Changes to a nanobody against a cupredoxin domain protein

The target is a cupredoxin domain-containing protein from Sphaerotilaceae: MRRPVSWRRAAALLTLLMAPLGACRAELPGALLVLQNGRISPAQLELPAGQRLKLRLQNKGPGPIEFENLDLRIEKVLAEGGESFVVLAPMRPGRYRFVDEFHPDTGVFDLVIR

The starting binder is a nanobody of 124 residues: QVQLVESGGGLVQPGGSLRLSCAASGFTISGYHIGWFRQDPGKEREFVAALGDNLGIRAYADSVKGRFTISRDNAKNTLYLQMNNPKPEDTAVYYCARANTGGAIVLPSYFDYWGQGTQVTVSS

Folding the sequences together gives this model.
Amino acid sequence: MRRPVSWRRAAALLTLLMAPLGACRAELPGALLVLQNGRISPAQLELPAGQRLKLRLQNKGPGPIEFENLDLRIEKVLAEGGESFVVLAPMRPGRYRFVDEFHPDTGVFDLVIR
Amino acid sequence: QVQLVESGGGLVQPGGSLRLSCAASGFTISGYHIGWFRQDPGKEREFVAALGDNLGIRAYADSVKGRFTISRDNAKNTLYLQMNNPKPEDTAVYYCARANTGGAIVLPSYFDYWGQGTQVTVSS
């Protein structure tokens, strides 16, 4: 008994190799600023120029804060226990001062861009 | 096993300088936020300075900015604190610590590994 010969078409298997995305996720450089008892900690950050920076803000109180740099057009008001953030565009070398306007004598934060 | 070992403490005169070292083992120092805290007897640990992970962010307490410099040597897996122009109020036990999460560089509760500390005494 003669069996029929079937032609198997060669299927070109195109395997698309996808690089793992999770290991290459770019996170913004960042820092947590704790505002408490009229002070900002850390009081100074230093980083290289040309980087975006995320500043996370946590108001531990007592009372409200206003994290502000008018030259950069940044103004964040937080009630006690409030949290927020700002994202800064890459900046030129220099010293940039932020003030908590509810505690202007003590609530100072300096960002130093080298 | 994660370990942090401080060294370089001692007696220093005001206006002098001292460099503290923190040798890290069990992890790669450049992959973590790592920093210095200090403690007077009977007080809580106080943030001094911290270095962010791979991006070179350096953070300082108000009391030390302009005088102290934090740095690291990745080849030696070692963190440094250069203490210039020390003052008597800088007298304390200095601790090296590694954060347990990113971005939490000023609160002791965010640090899960601590060294044993090194005494720094600034004579009056």

Residues are numbered sequentially along each chain, without an antibody numbering scheme. All structures here are models, and every gain, loss or tie in binding is computed rather than measured.

The starting site centres on the target's stretch from S41 to E46. The binder's R58 and Y60 lie alongside it and form backbone hydrogen bonds, R58 with target E46 and Y60 with target A43 and Q44. Binder F47 and A59 rest on target P42, and binder D62 on target A43. Binder K65 lies against target Q44 and forms a salt bridge with target D110, close to the target's like-charged R97. From CDR2, L55 reaches target P29, while from CDR3, V106 and L107 cover target V34.

1. The first candidate is G102D/L107G, both in CDR3. G102 has no steady contact with the target, and L107 sits on target V34. Swapping in this pair is predicted to leave the nanobody a much weaker binder. G107 touches nothing consistently, the neighbouring V106 also leaves target V34, and D102 lies near the target's negatively charged E27. Lost hydrophobic cover and charge repulsion are both plausible causes, and this candidate cannot separate them.

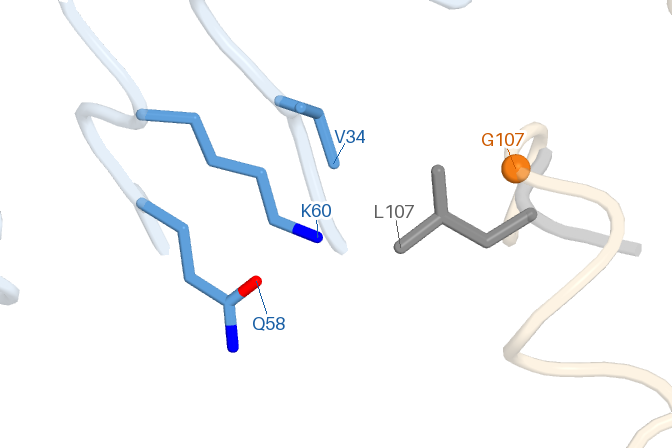
L107G near target V34, Q58 and K60, with the old side chain in gray, the new one in orange and target residues in blue. These views use one predicted model apiece and draw its polar contacts as dashes; only those that persist from model to model count as bonds in the text.

2. G56D changes a CDR2 glycine that only grazes target E46 and P48. Compared with the starting design, it is predicted to preserve affinity. D56 settles against target P48, while binder V106 loses touch with target S41. There seems to be room for a side chain here, but aspartate brings no net benefit.

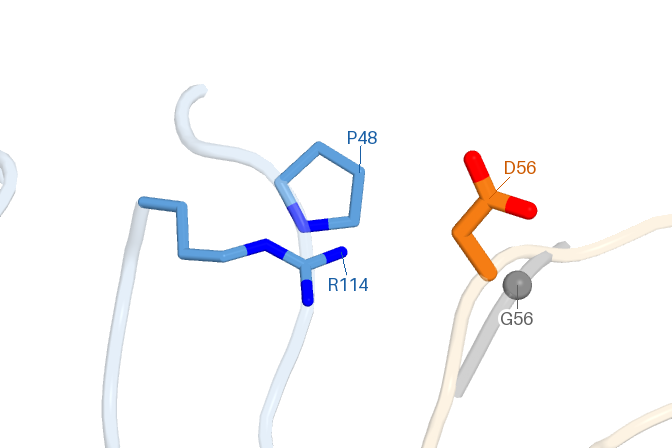
G56D with target P48 and R114.

3. A59W/V106N alters two residues that meet target P42, with V106 also lying on target V34 and S41. Predicted affinity falls sharply. The model gives no reliable placement of the binder, so there are no new contacts to read. Tryptophan may be too large beside the paired backbones, and asparagine may be too polar for the valine and proline surface.

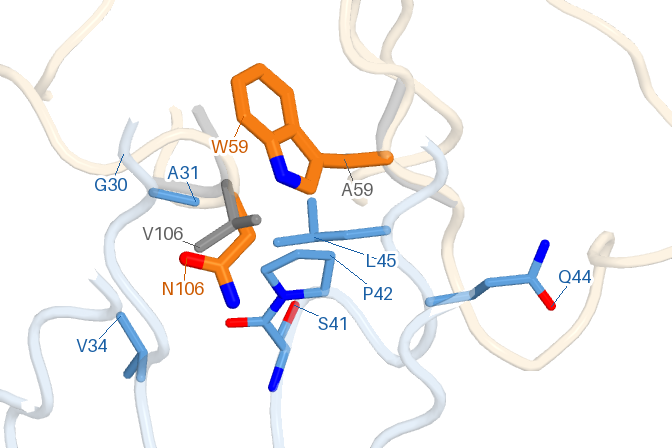
A59W/V106N laid onto the earlier design's pose, with target V34, S41, P42, Q44 and L45 among the residues drawn.

4. A59T changes only the alanine resting on target P42. In the model it appears to impair binding severely, and again no dependable complex emerges. Threonine adds just a methyl and a hydroxyl, so the space is probably very tight. Position 59 lies between the two residues that bond to the target's backbone, where extra bulk could hold the chains apart. That would fit the tryptophan result too.

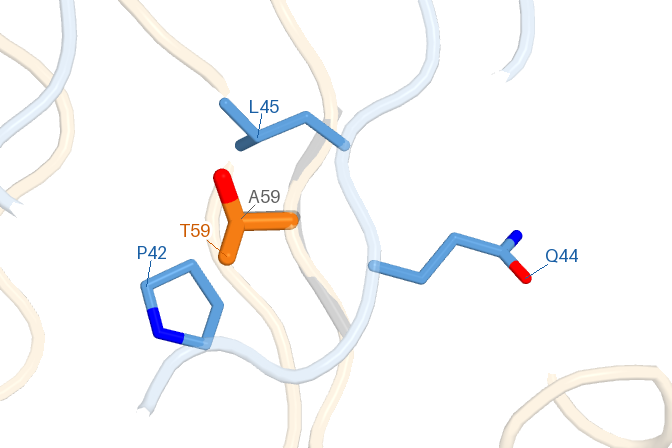
A59T laid onto the earlier design's pose, with target P42, Q44 and L45.

5. In I57S/V106T, the old I57 lightly brushes target P29, G30, L45, E46, L47 and L53, and V106 lies on target V34, S41 and P42. These substitutions are expected to make a weaker binder. S57 contacts target L47. T106 keeps target S41 and P42 and gains a hydrogen bond to S41, but both it and binder L107 lose target V34. The new bond probably does not repay the nonpolar contact given up, though either change could be responsible.

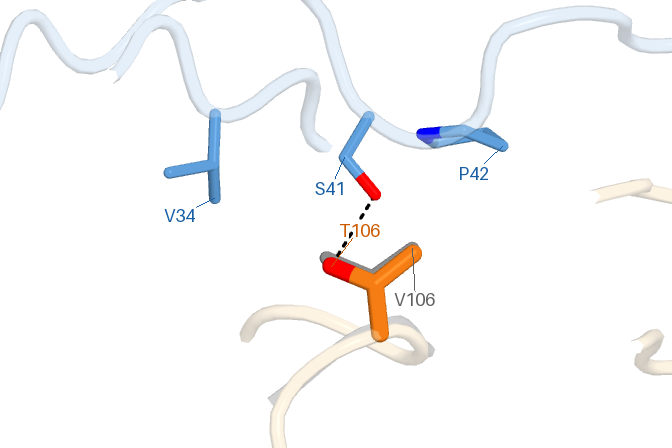
V106T with target V34, S41 and P42.

6. Next is R58F/G103N/L107D/Y110N. R58 bonds through its backbone to target E46, G103 skims target L32 and R56, L107 covers target V34, and binder Y110 has no steady partner. Against the starting design, this set is predicted to reduce affinity greatly. No trustworthy pose remains. Putting a carboxylate where leucine met valine is a likely problem, but the loss cannot be assigned among four changes.

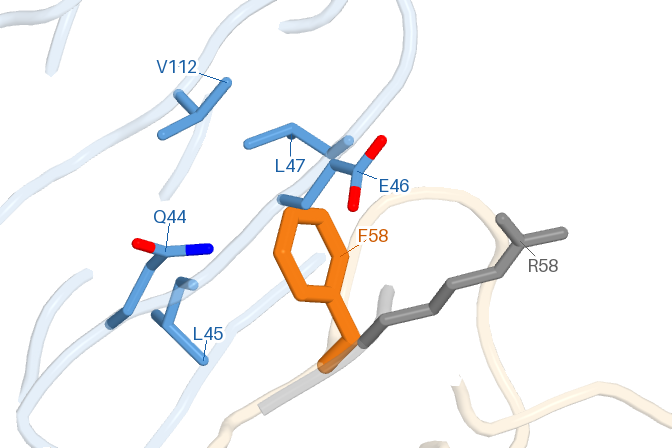
R58F laid onto the earlier design's pose, with target Q44, L45, E46, L47 and V112.

7. G31D/N54V/L55G/G56N combines one CDR1 change with three in CDR2. G31 and N54 have no steady contacts, L55 leans on target P29, and G56 grazes target E46 and P48. Predicted affinity improves greatly, and this becomes the best design so far, with all four changes carried forward. V54 now lies against target E27 and P29, the G55 backbone hydrogen bonds to target Q51, and N56 rests on target P48. D31 stays unengaged. Binder I57 also gains target G30 and binder R58 forms a salt bridge with target E46, although binder D53 comes near the like-charged target E27. The reshaped CDR2 seems to seat more closely, but no single change can take the credit.

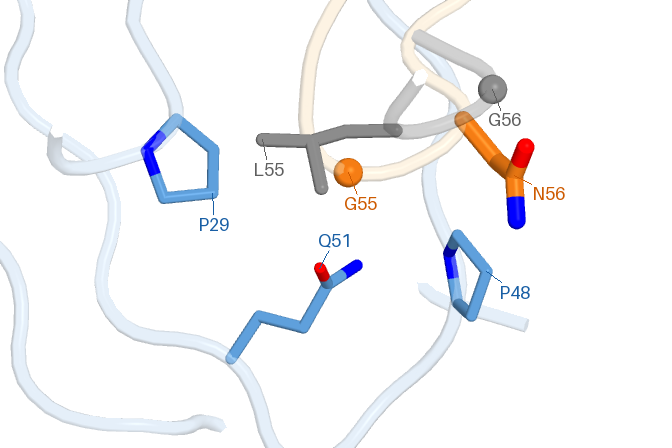
L55G/G56N with target P29, P48 and Q51.

8. Y110K replaces a CDR3 tyrosine that has no steady contact with the target. The change appears, in the model, to weaken binding greatly relative to candidate 7. K110 has no steady contact either, but binder L107 comes off target V34, while binder Y60 gains target E46. Direct contacts at position 110 do not explain the loss. The aromatic ring may support the fold of CDR3 and so help position L107.

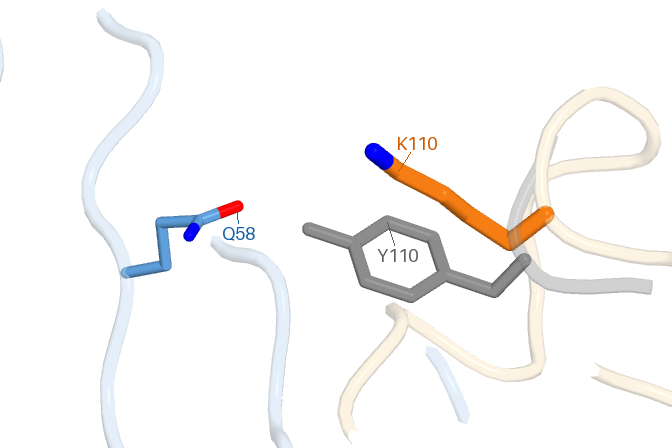
Y110K with target Q58.

9. G55N puts a side chain on the glycine whose backbone bonds to target Q51. Swapping it in is predicted to give a far weaker binder. N55 lies on target P29 and the bond to Q51 is gone. Binder V54 loses target P29, and binder N56 loses target P48. The turn probably needs glycine's small size or its unusual backbone freedom to sit as it does in candidate 7.

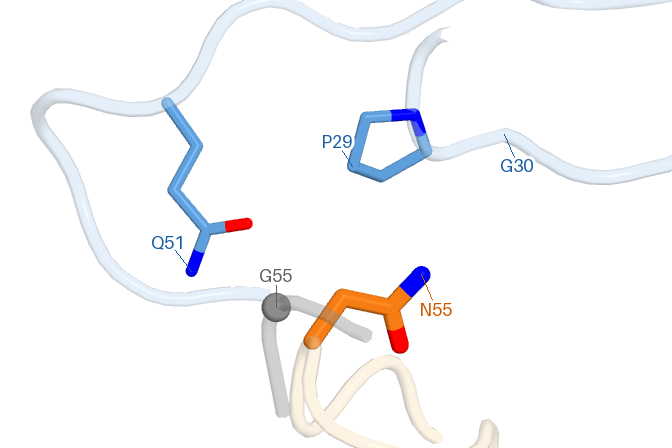
G55N with target P29, G30 and Q51.

10. G55E changes the same glycine next to target Q51. Compared with the best design so far, it is predicted to reduce affinity sharply. E55 does contact and hydrogen bond to target Q51, but the binder shifts, with V54 leaving target P29 and I57 leaving target G30. Keeping a bond to Q51 is apparently not enough if the rest of the loop is displaced.

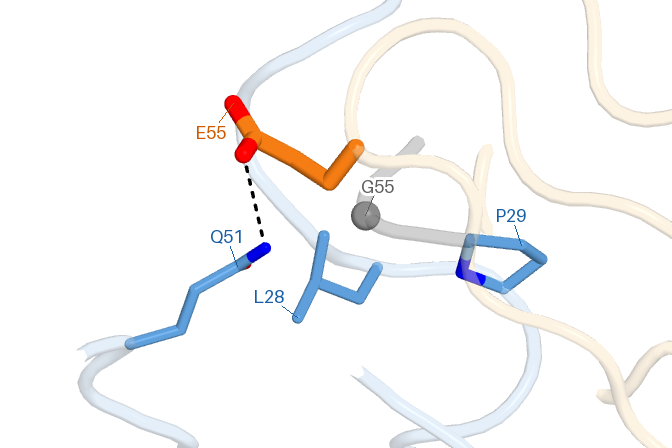
G55E with target L28, P29 and Q51.

11. A99G/G103D changes two CDR3 residues. A99 has no steady contact, and G103 only skims target L32 and R56. Predicted affinity improves, and both changes join the best design so far. D103 forms a salt bridge with target R56, lies against target A31 and L32, and makes a backbone hydrogen bond with L32. Binder D53 is also no longer close to target E27. An acid facing the arginine is the natural explanation, but G99, though it has no steady contact, could help by loosening the loop.

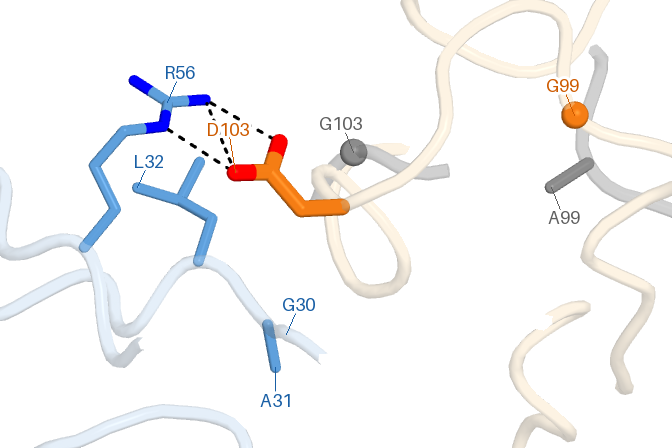
G103D/A99G with target G30, A31, L32 and R56.

12. G55P/I57T/D103Y/V106D changes four interface residues. G55 bonds to target Q51, I57 lies on target P29, G30 and L47, D103 pairs with target R56, and V106 covers target V34, S41 and P42. Together they appear to impair modelled binding severely, and the binder can no longer be placed with confidence. Any could contribute, since proline restricts the turn, threonine offers less nonpolar surface, tyrosine cannot form the salt bridge, and aspartate brings charge to a largely hydrophobic patch.

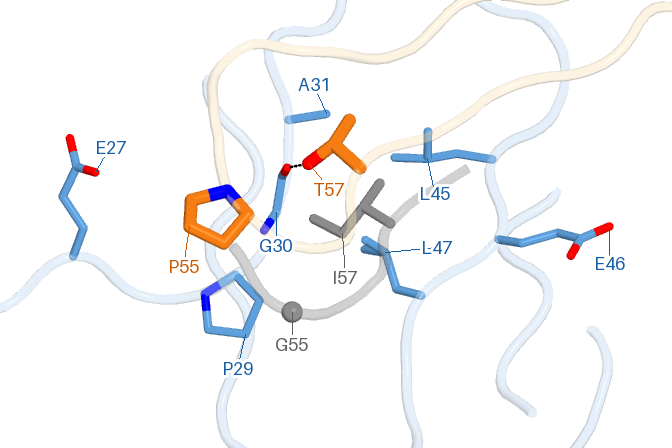
I57T/G55P with target residues including P29, G30, L45, E46 and L47.

13. G102D is now made alone, at a glycine that still has no steady contact. The substitution is expected to leave the nanobody about as good a binder as candidate 11, and it is not kept. D102 finds no steady partner. This points toward L107G as the cause of the loss in candidate 1, although the surrounding sequence has changed since then.

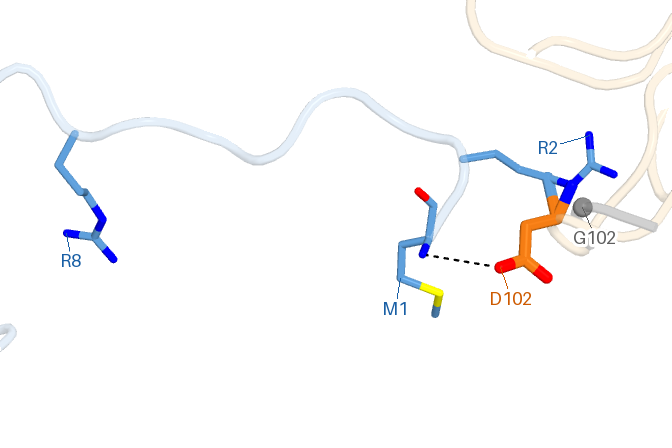
G102D with target M1, R2 and R8.

14. D31G restores the original CDR1 glycine in place of an aspartate with no steady contact. Compared with the best design so far, it is predicted to preserve affinity, and D31 stays. The glycine is equally unengaged, which suggests that the gain in candidate 7 came from its CDR2 changes.

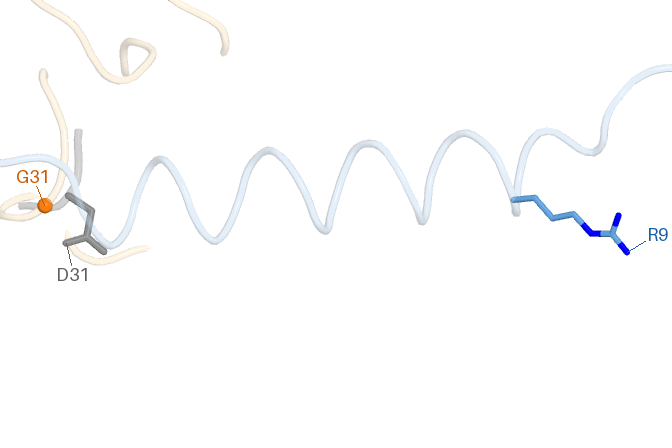
D31G with target R9.

15. In D31T/Y32W/G55S/Y113K, only G55 starts with a steady contact, its backbone bond to target Q51. Predicted affinity worsens. S55 keeps that bond and rests on target P29, and the other three new residues stay unengaged. Binder V54 and I57 lose target P29, and I57 also loses target G30. Meanwhile binder A104 gains contact with target A31 and backbone bonds to target G30 and L32. The CDR2 losses resemble those seen with other side chains at position 55, so serine is a reasonable suspect, though it is not isolated.

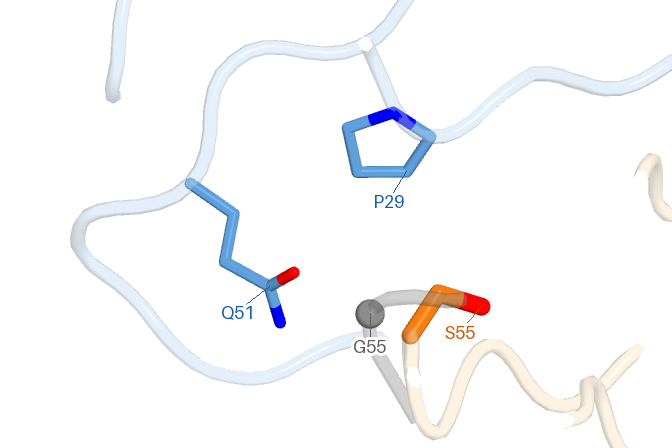
G55S with target P29 and Q51.

16. A104M lengthens a CDR3 residue that only brushes target L32. In the model it appears to improve binding over candidate 11, and it is kept. M104 lies on target A31 and forms backbone hydrogen bonds with target G30 and L32, while binder I105 gains target L32. In exchange, binder V54 leaves target P29, and binder I57 leaves target G30 and L47. Alanine made the same backbone bonds in candidate 15, so methionine probably favors this arrangement without being required for it.

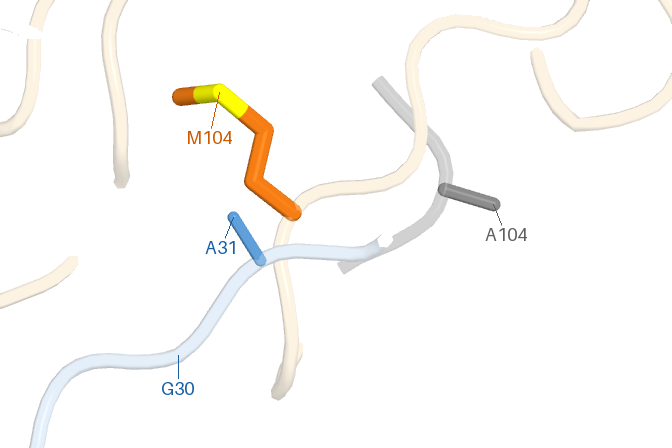
A104M with target G30 and A31, the old binder laid onto the new pose.

Candidate 16 is the best design overall, carrying G31D/N54V/L55G/G56N/A99G/G103D/A104M. Its interface is modelled with confidence, and it is predicted to bind far more strongly than the starting design.

Its sequence is: QVQLVESGGGLVQPGGSLRLSCAASGFTISDYHIGWFRQDPGKEREFVAALGDVGNIRAYADSVKGRFTISRDNAKNTLYLQMNNPKPEDTAVYYCARGNTGDMIVLPSYFDYWGQGTQVTVSS

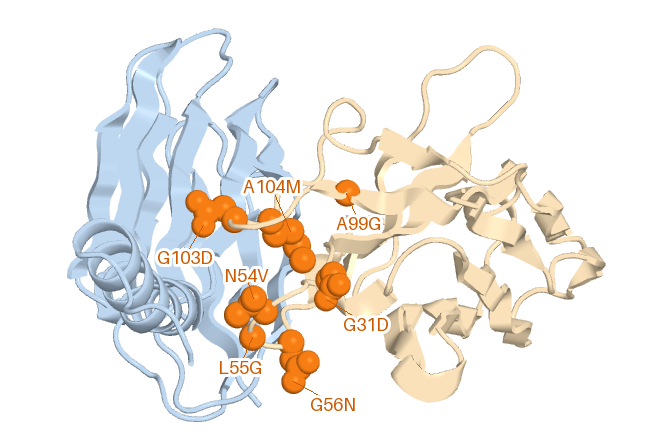
The whole final complex, with the target in pale blue, the binder in pale orange and side chains that differ from the start as orange spheres.

The predictions favor a binder that pairs backbones with this target in two places: R58 and Y60 along target A43, Q44 and E46, and position 104 along target G30 and L32. Around the first pairing, the favored design keeps a small alanine at 59, F47 on target P42, and K65 opposite target D110. In CDR2, glycine is preferred at 55, beside target Q51, with asparagine at 56 resting on target P48.

In CDR3, the predictions favor an acid at 103 facing target R56, followed by nonpolar side chains: M104 on target A31, I105 on target L32, V106 on target P42 and L107 on target V34. Binder positions 31 and 102 tolerate either glycine or aspartate. The models argue against extra bulk at 59, side chains at 55, and replacing the binder's Y110 with lysine, even though that tyrosine has no steady target contact. Polar or smaller residues at 57, 106 and 107 also look unfavorable, although these were only tried alongside other changes.